# Side-chain swaps in a nanobody against a DUF6197 family protein

The target is a DUF6197 family protein from Bradyrhizobium sp. SZCCHNS3053, possibly a single domain of it.

Target sequence: MRKISELLTDARAIIEDKSHWTQEAHARRANGDAVFADDPGAVCFCADGAMRRAAGTTTNAKTGKLIHDDADSQYMSARNYMHVAALRVSGRAAYMGINDGDFDVPGMDPHTAILAVFSAAIDRAKSAEEIGFNGPGSA

Starting nanobody (VHH): EVQLVESGGGLVQPGGSLRLSCVGSGRTVSTHAMGWYRQAPGQEPEFLARITRRGNTTYADSVKGRFTISRDLAKSTVYLQMDYLKPEDTAVYYCNALPPYTVTSAWGQGTQVTVSS

The site on the target comprises a loop from Thr22 to His26, a strand-and-loop stretch from Arg28 to Phe36, and an acidic patch around Asp100 and Asp102. Numbering is sequential along each chain and follows no antibody scheme.

All structures and outcomes here are computational predictions, with no experimental check. Each variant is compared with the parent, the best design up to that point.

## S105A

Predicted affinity increases sharply with S105A, in CDR3. Neither serine nor alanine makes a lasting contact with the target, so the contacts do not explain the gain. An effect on the loop's own conformation is possible. This variant becomes the parent.

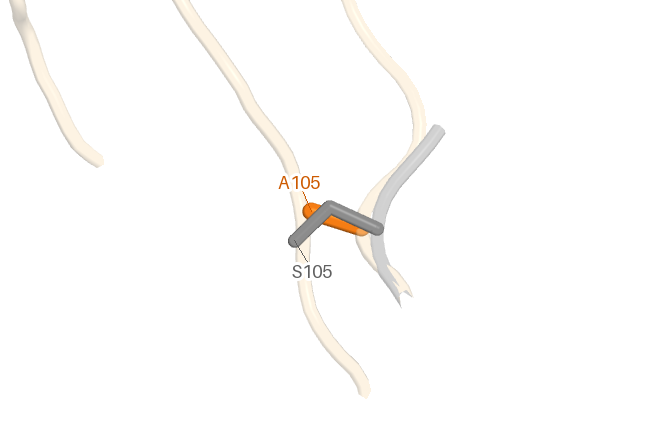
Close-up of S105A, with the old side chain gray and the new one orange; target residues, blue in these close-ups, are too distant to be drawn here. Dashes in these pictures mark polar contacts in a single prediction; a bond that most other predictions lack is treated as absent in the text.

## N56D

The CDR2 swap N56D is predicted to bind worse. Asn56 rests against target Gln23, and aspartate adds a hydrogen bond to it. However, binder Arg54 loses its salt bridge to target Asp102 and engages the target's Gly101 backbone instead. A negative charge may be unwelcome so near the acidic patch. Asn56 stays.

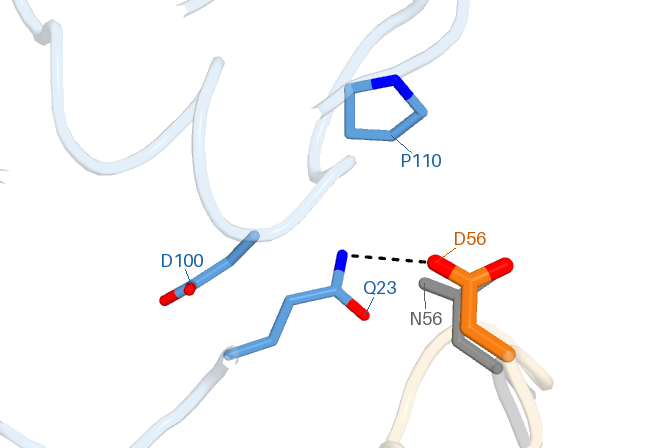
N56D with target Gln23, Asp100 and Pro110.

## Y101F

Y101F, in CDR3, is predicted to be severely damaging. Tyr101 lies against target Glu24, Ala25, His26, Cys46, Met96 and Asp100, hydrogen bonding to the Glu24 backbone and to Asp100. With phenylalanine, the binder has no reliable placement. Only the hydroxyl is removed, which suggests that it anchors the ring in this partly polar site. Tyrosine is kept.

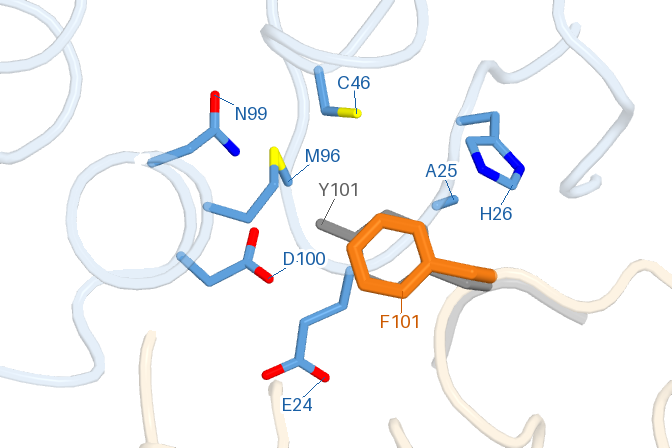
Y101F with target Glu24, Ala25, His26, Cys46, Met96, Asn99 and Asp100.

## R53I

Predicted affinity is lower with R53I, in CDR2. Isoleucine preserves the backbone hydrogen bond and packing with target Glu24, but cannot replace arginine's salt bridges to Glu24 and Asp102. Leaving those carboxylates without this positive partner probably accounts for the loss. The parent is unchanged.

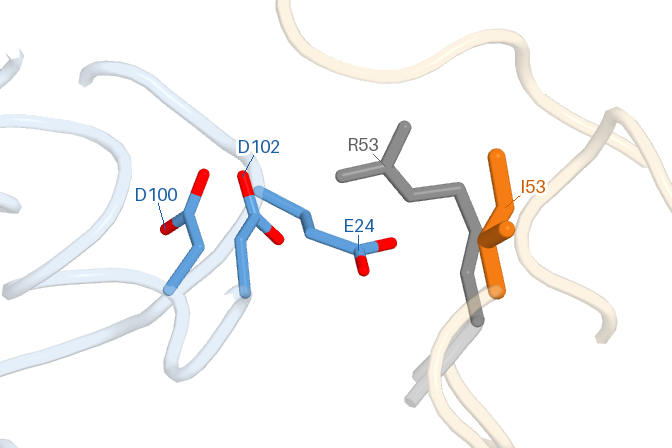
R53I with target Glu24, Asp100 and Asp102.

## N56R

N56R comes out behind in the prediction. The long arginine leaves target Gln23 and reaches Pro110, without forming a salt bridge to the acidic patch. Since aspartate also loses ground, neither charge appears useful here. The swap is dropped.

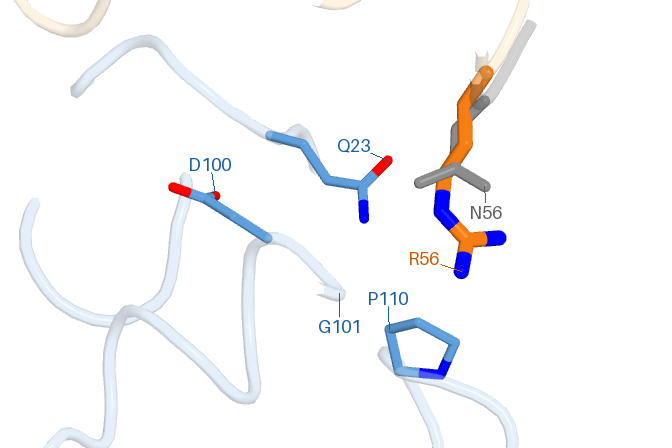
N56R with target Gln23, Asp100, Gly101 and Pro110.

## N56S

N56S is predicted to be tolerated, with essentially no change. Serine only grazes target Gln23, so close packing there seems dispensable. The position may simply suit a modest, neutral polar residue. The parent retains asparagine.

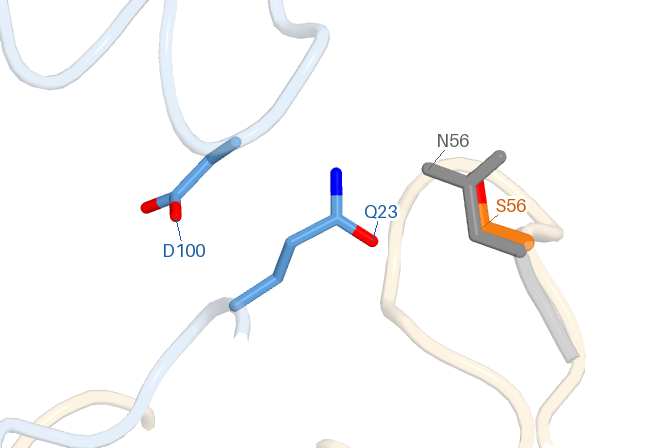
N56S with target Gln23 and Asp100.

## T52S

Predicted affinity decreases steeply with T52S, in CDR2. Thr52 sits against target Glu24, whereas serine, lacking the methyl group, hardly reaches it. Binder Asn56 also loses contact with target Gln23. The methyl may both fill space and steady the loop, and threonine stays.

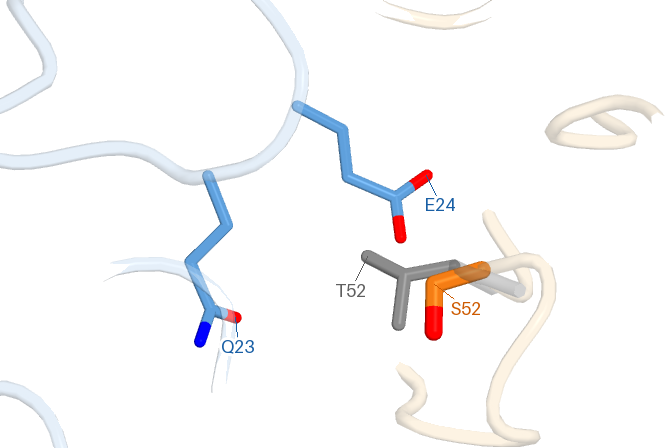
T52S with target Gln23 and Glu24.

## P100Q

The CDR3 variant P100Q is predicted to bind much worse. Glutamine touches target Glu24 as proline does, but the neighboring binder Tyr101 loses a hydrogen bond to the Glu24 backbone and its packing against target Asp100. Proline's ring restricts the backbone and likely holds the tyrosine in position. Pro100 is retained.

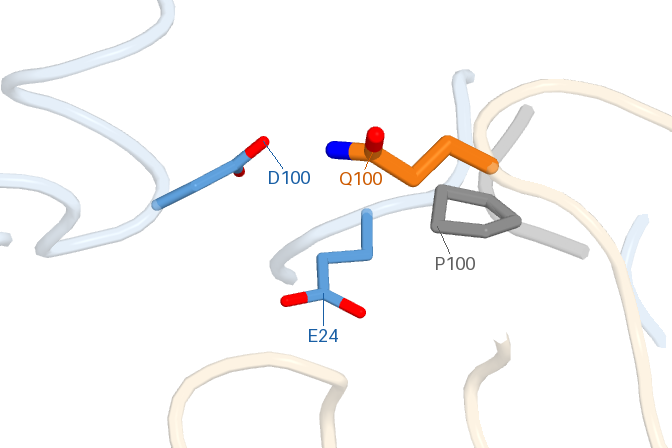
P100Q with target Glu24 and Asp100.

## A33S

A33S, in CDR1, is predicted to be advantageous. Alanine makes only marginal contact with target Glu24, while serine meets it and forms a hydrogen bond. The hydroxyl plausibly gives the glutamate another partner at little cost in space. The swap joins S105A in the parent.

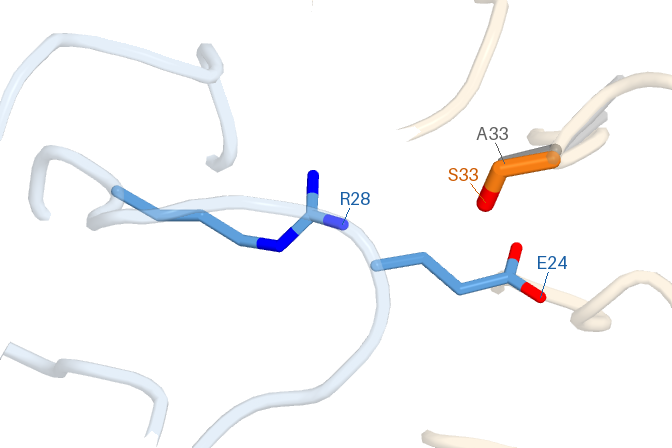
A33S with target Glu24 and Arg28.

## T52R

T52R falls far behind in the prediction. Arginine still contacts target Glu24, but brings its positive charge close to target Arg28. Binder Arg53 loses its backbone hydrogen bond to Glu24, and binder Arg54 its salt bridge to target Asp102. New hydrogen bonds to target Gly32, Asp33 and Gly101 do not compensate. Bulk and repulsion may together displace CDR2, and the variant is set aside.

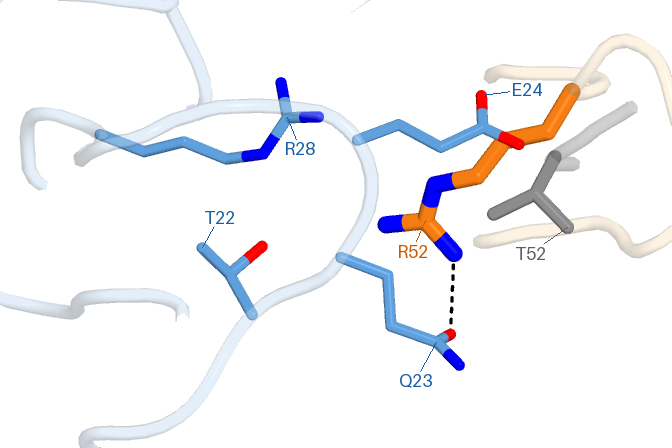
T52R with target Thr22, Gln23, Glu24 and Arg28.

## S33I

Predicted affinity decreases with S33I. Isoleucine lies against target Glu24 but cannot offer serine's hydrogen bond, and a branched hydrocarbon is probably a poor neighbor for a carboxylate. Binder Asn56 gains a hydrogen bond to target Gln23, which does not offset the loss. Ser33 stays.

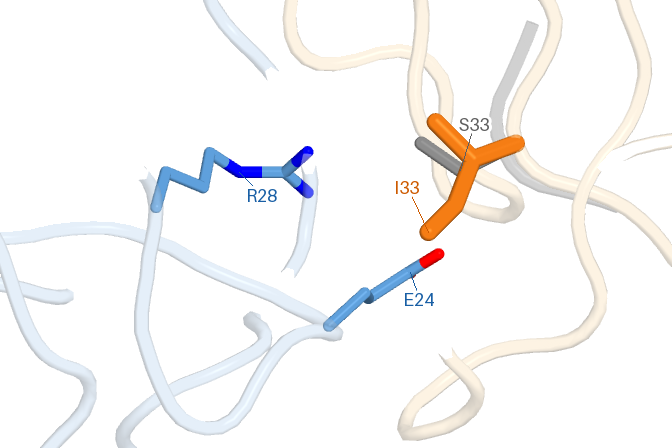
S33I with target Glu24 and Arg28.

## V103L

V103L, in CDR3, comes out ahead in the prediction. Both residues cover target Ala34, Val35 and Phe36, and the longer leucine may fit this hydrophobic surface more fully. Elsewhere, binder Asn56 gains a hydrogen bond to target Gln23, while binder Tyr101 loses touch with target Cys46. Leu103 is carried into the parent.

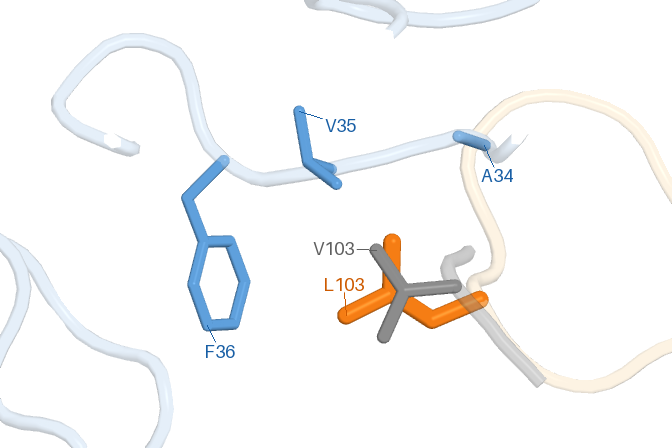
V103L with target Ala34, Val35 and Phe36.

## R50W

Predicted affinity is far lower for R50W, in CDR2. Arg50 lies against target Arg28 despite their like charges, an arrangement that flat guanidinium groups can adopt. Tryptophan removes the charge pairing, yet the model can no longer place the binder with confidence. The rigid indole may not fit where a flexible arginine does. Arg50 is kept.

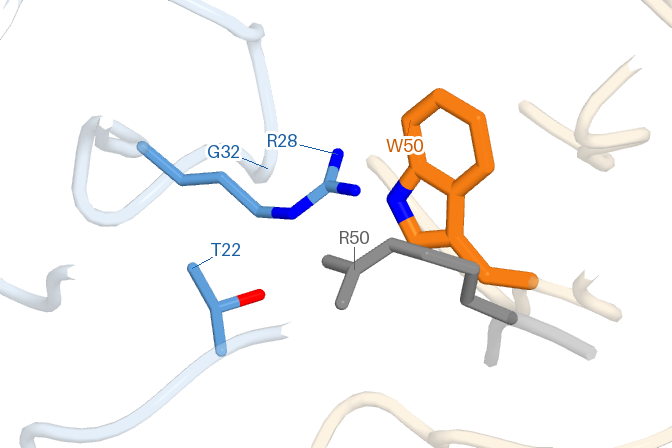
R50W with target Thr22, Arg28 and Gly32.

## S33N

With S33N, the nanobody is predicted to bind far worse. Asparagine keeps a hydrogen bond to target Glu24 and adds packing against it, while binder Asn56 loses its hydrogen bond to target Gln23. These changes do not readily explain so large a drop, although the bigger amide may crowd the site. The parent keeps serine.

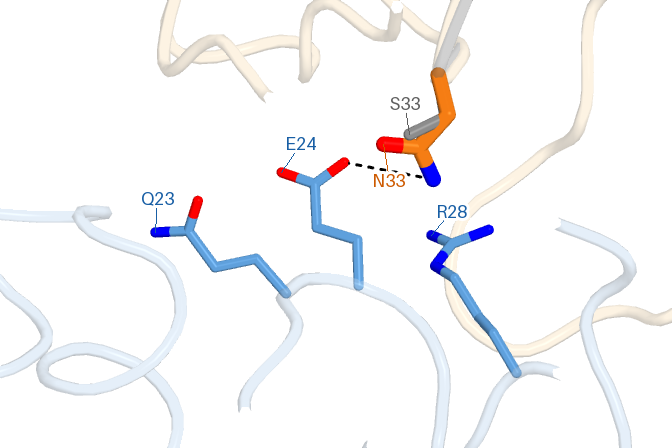
S33N with target Gln23, Glu24 and Arg28.

## S33A

The reversion S33A is predicted to be damaging. The hydrogen bond to target Glu24 disappears, leaving only a glancing contact. This supports a role for the hydroxyl with Leu103 present too. Among the residues tried here, only serine combines small size with hydrogen bonding, and it stays.

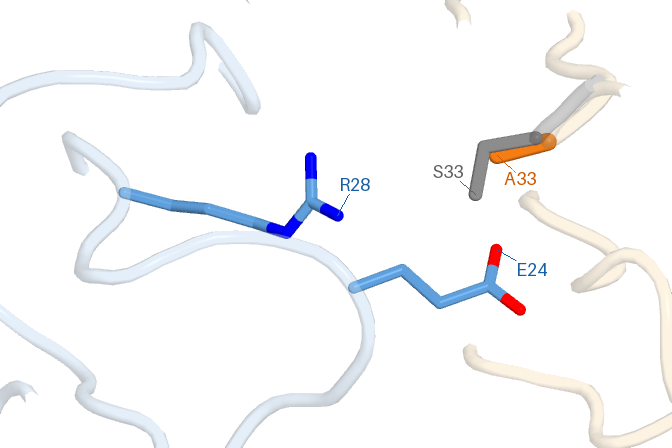
S33A with target Glu24 and Arg28.

## T52L

Predicted affinity drops substantially with T52L. Leucine contacts target Gln23 and Glu24, as threonine does in this parent, but binder Asn56 no longer rests against Gln23. Binder Arg50 and Arg54 gain hydrogen bonds to the target's Gly32 and Gly101 backbones, as in T52R. That resemblance suggests that bulk shifts CDR2 even without a charge. The swap is not kept.

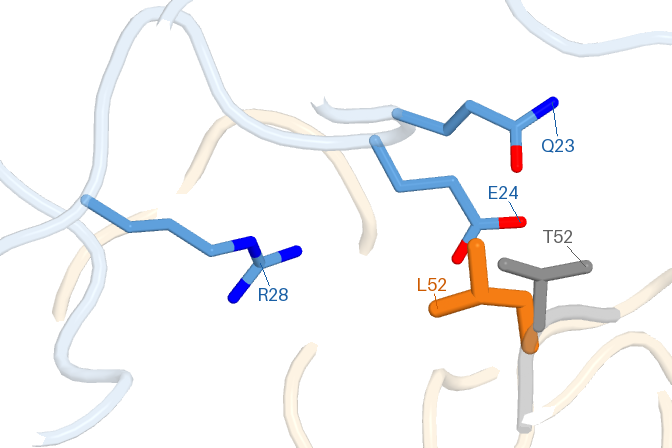
T52L with target Gln23, Glu24 and Arg28.

## T52M

T52M is also predicted to bind much worse. Methionine keeps contact with target Glu24 but gives up Gln23. With both smaller and larger replacements faring poorly, the position seems to need threonine's compact, branched shape, perhaps along with its hydroxyl. Thr52 remains.

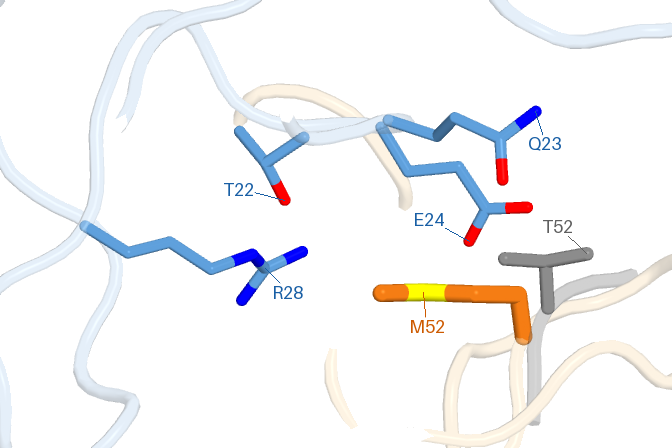
T52M with target Thr22, Gln23, Glu24 and Arg28.

## The final design

The best design overall carries A33S + V103L + S105A. Its predicted affinity is far higher than that of the starting nanobody, and its interface is modelled with confidence.

Final sequence: EVQLVESGGGLVQPGGSLRLSCVGSGRTVSTHSMGWYRQAPGQEPEFLARITRRGNTTYADSVKGRFTISRDLAKSTVYLQMDYLKPEDTAVYYCNALPPYTLTAAWGQGTQVTVSS

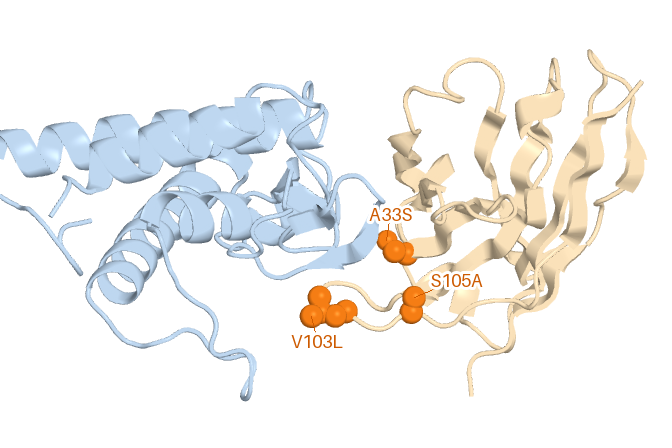
The whole final complex, with the target pale blue, the binder pale orange and the side chains that differ from the start as orange spheres.

## What the predictions favor against this target

The interface centers on target Glu24, which all three CDRs contact. Around it, the predictions favor a small hydroxyl residue at binder position 33, threonine at 52, and arginine at 53 to bridge target Glu24 and Asp102. In CDR3, they favor a rigid Pro100 followed by Tyr101, whose ring and hydroxyl suit the site lined by target Glu24, His26, Met96 and Asp100.

The target's hydrophobic stretch from Ala34 to Phe36 prefers leucine to valine at binder position 103. Alanine is favored over serine at 105, for reasons the contacts leave open. Position 56 accepts neutral asparagine or serine.

The swaps to avoid, by these predictions, are larger residues at binder positions 33 and 52, loss of the Thr52 methyl or the Ser33 and Tyr101 hydroxyls, glutamine at 100, a hydrophobic replacement for Arg53, and either charge at 56. Binder Arg50 is favored over tryptophan even beside target Arg28. An added hydrogen bond alone does not ensure better predicted binding, particularly when neighboring residues lose their own contacts.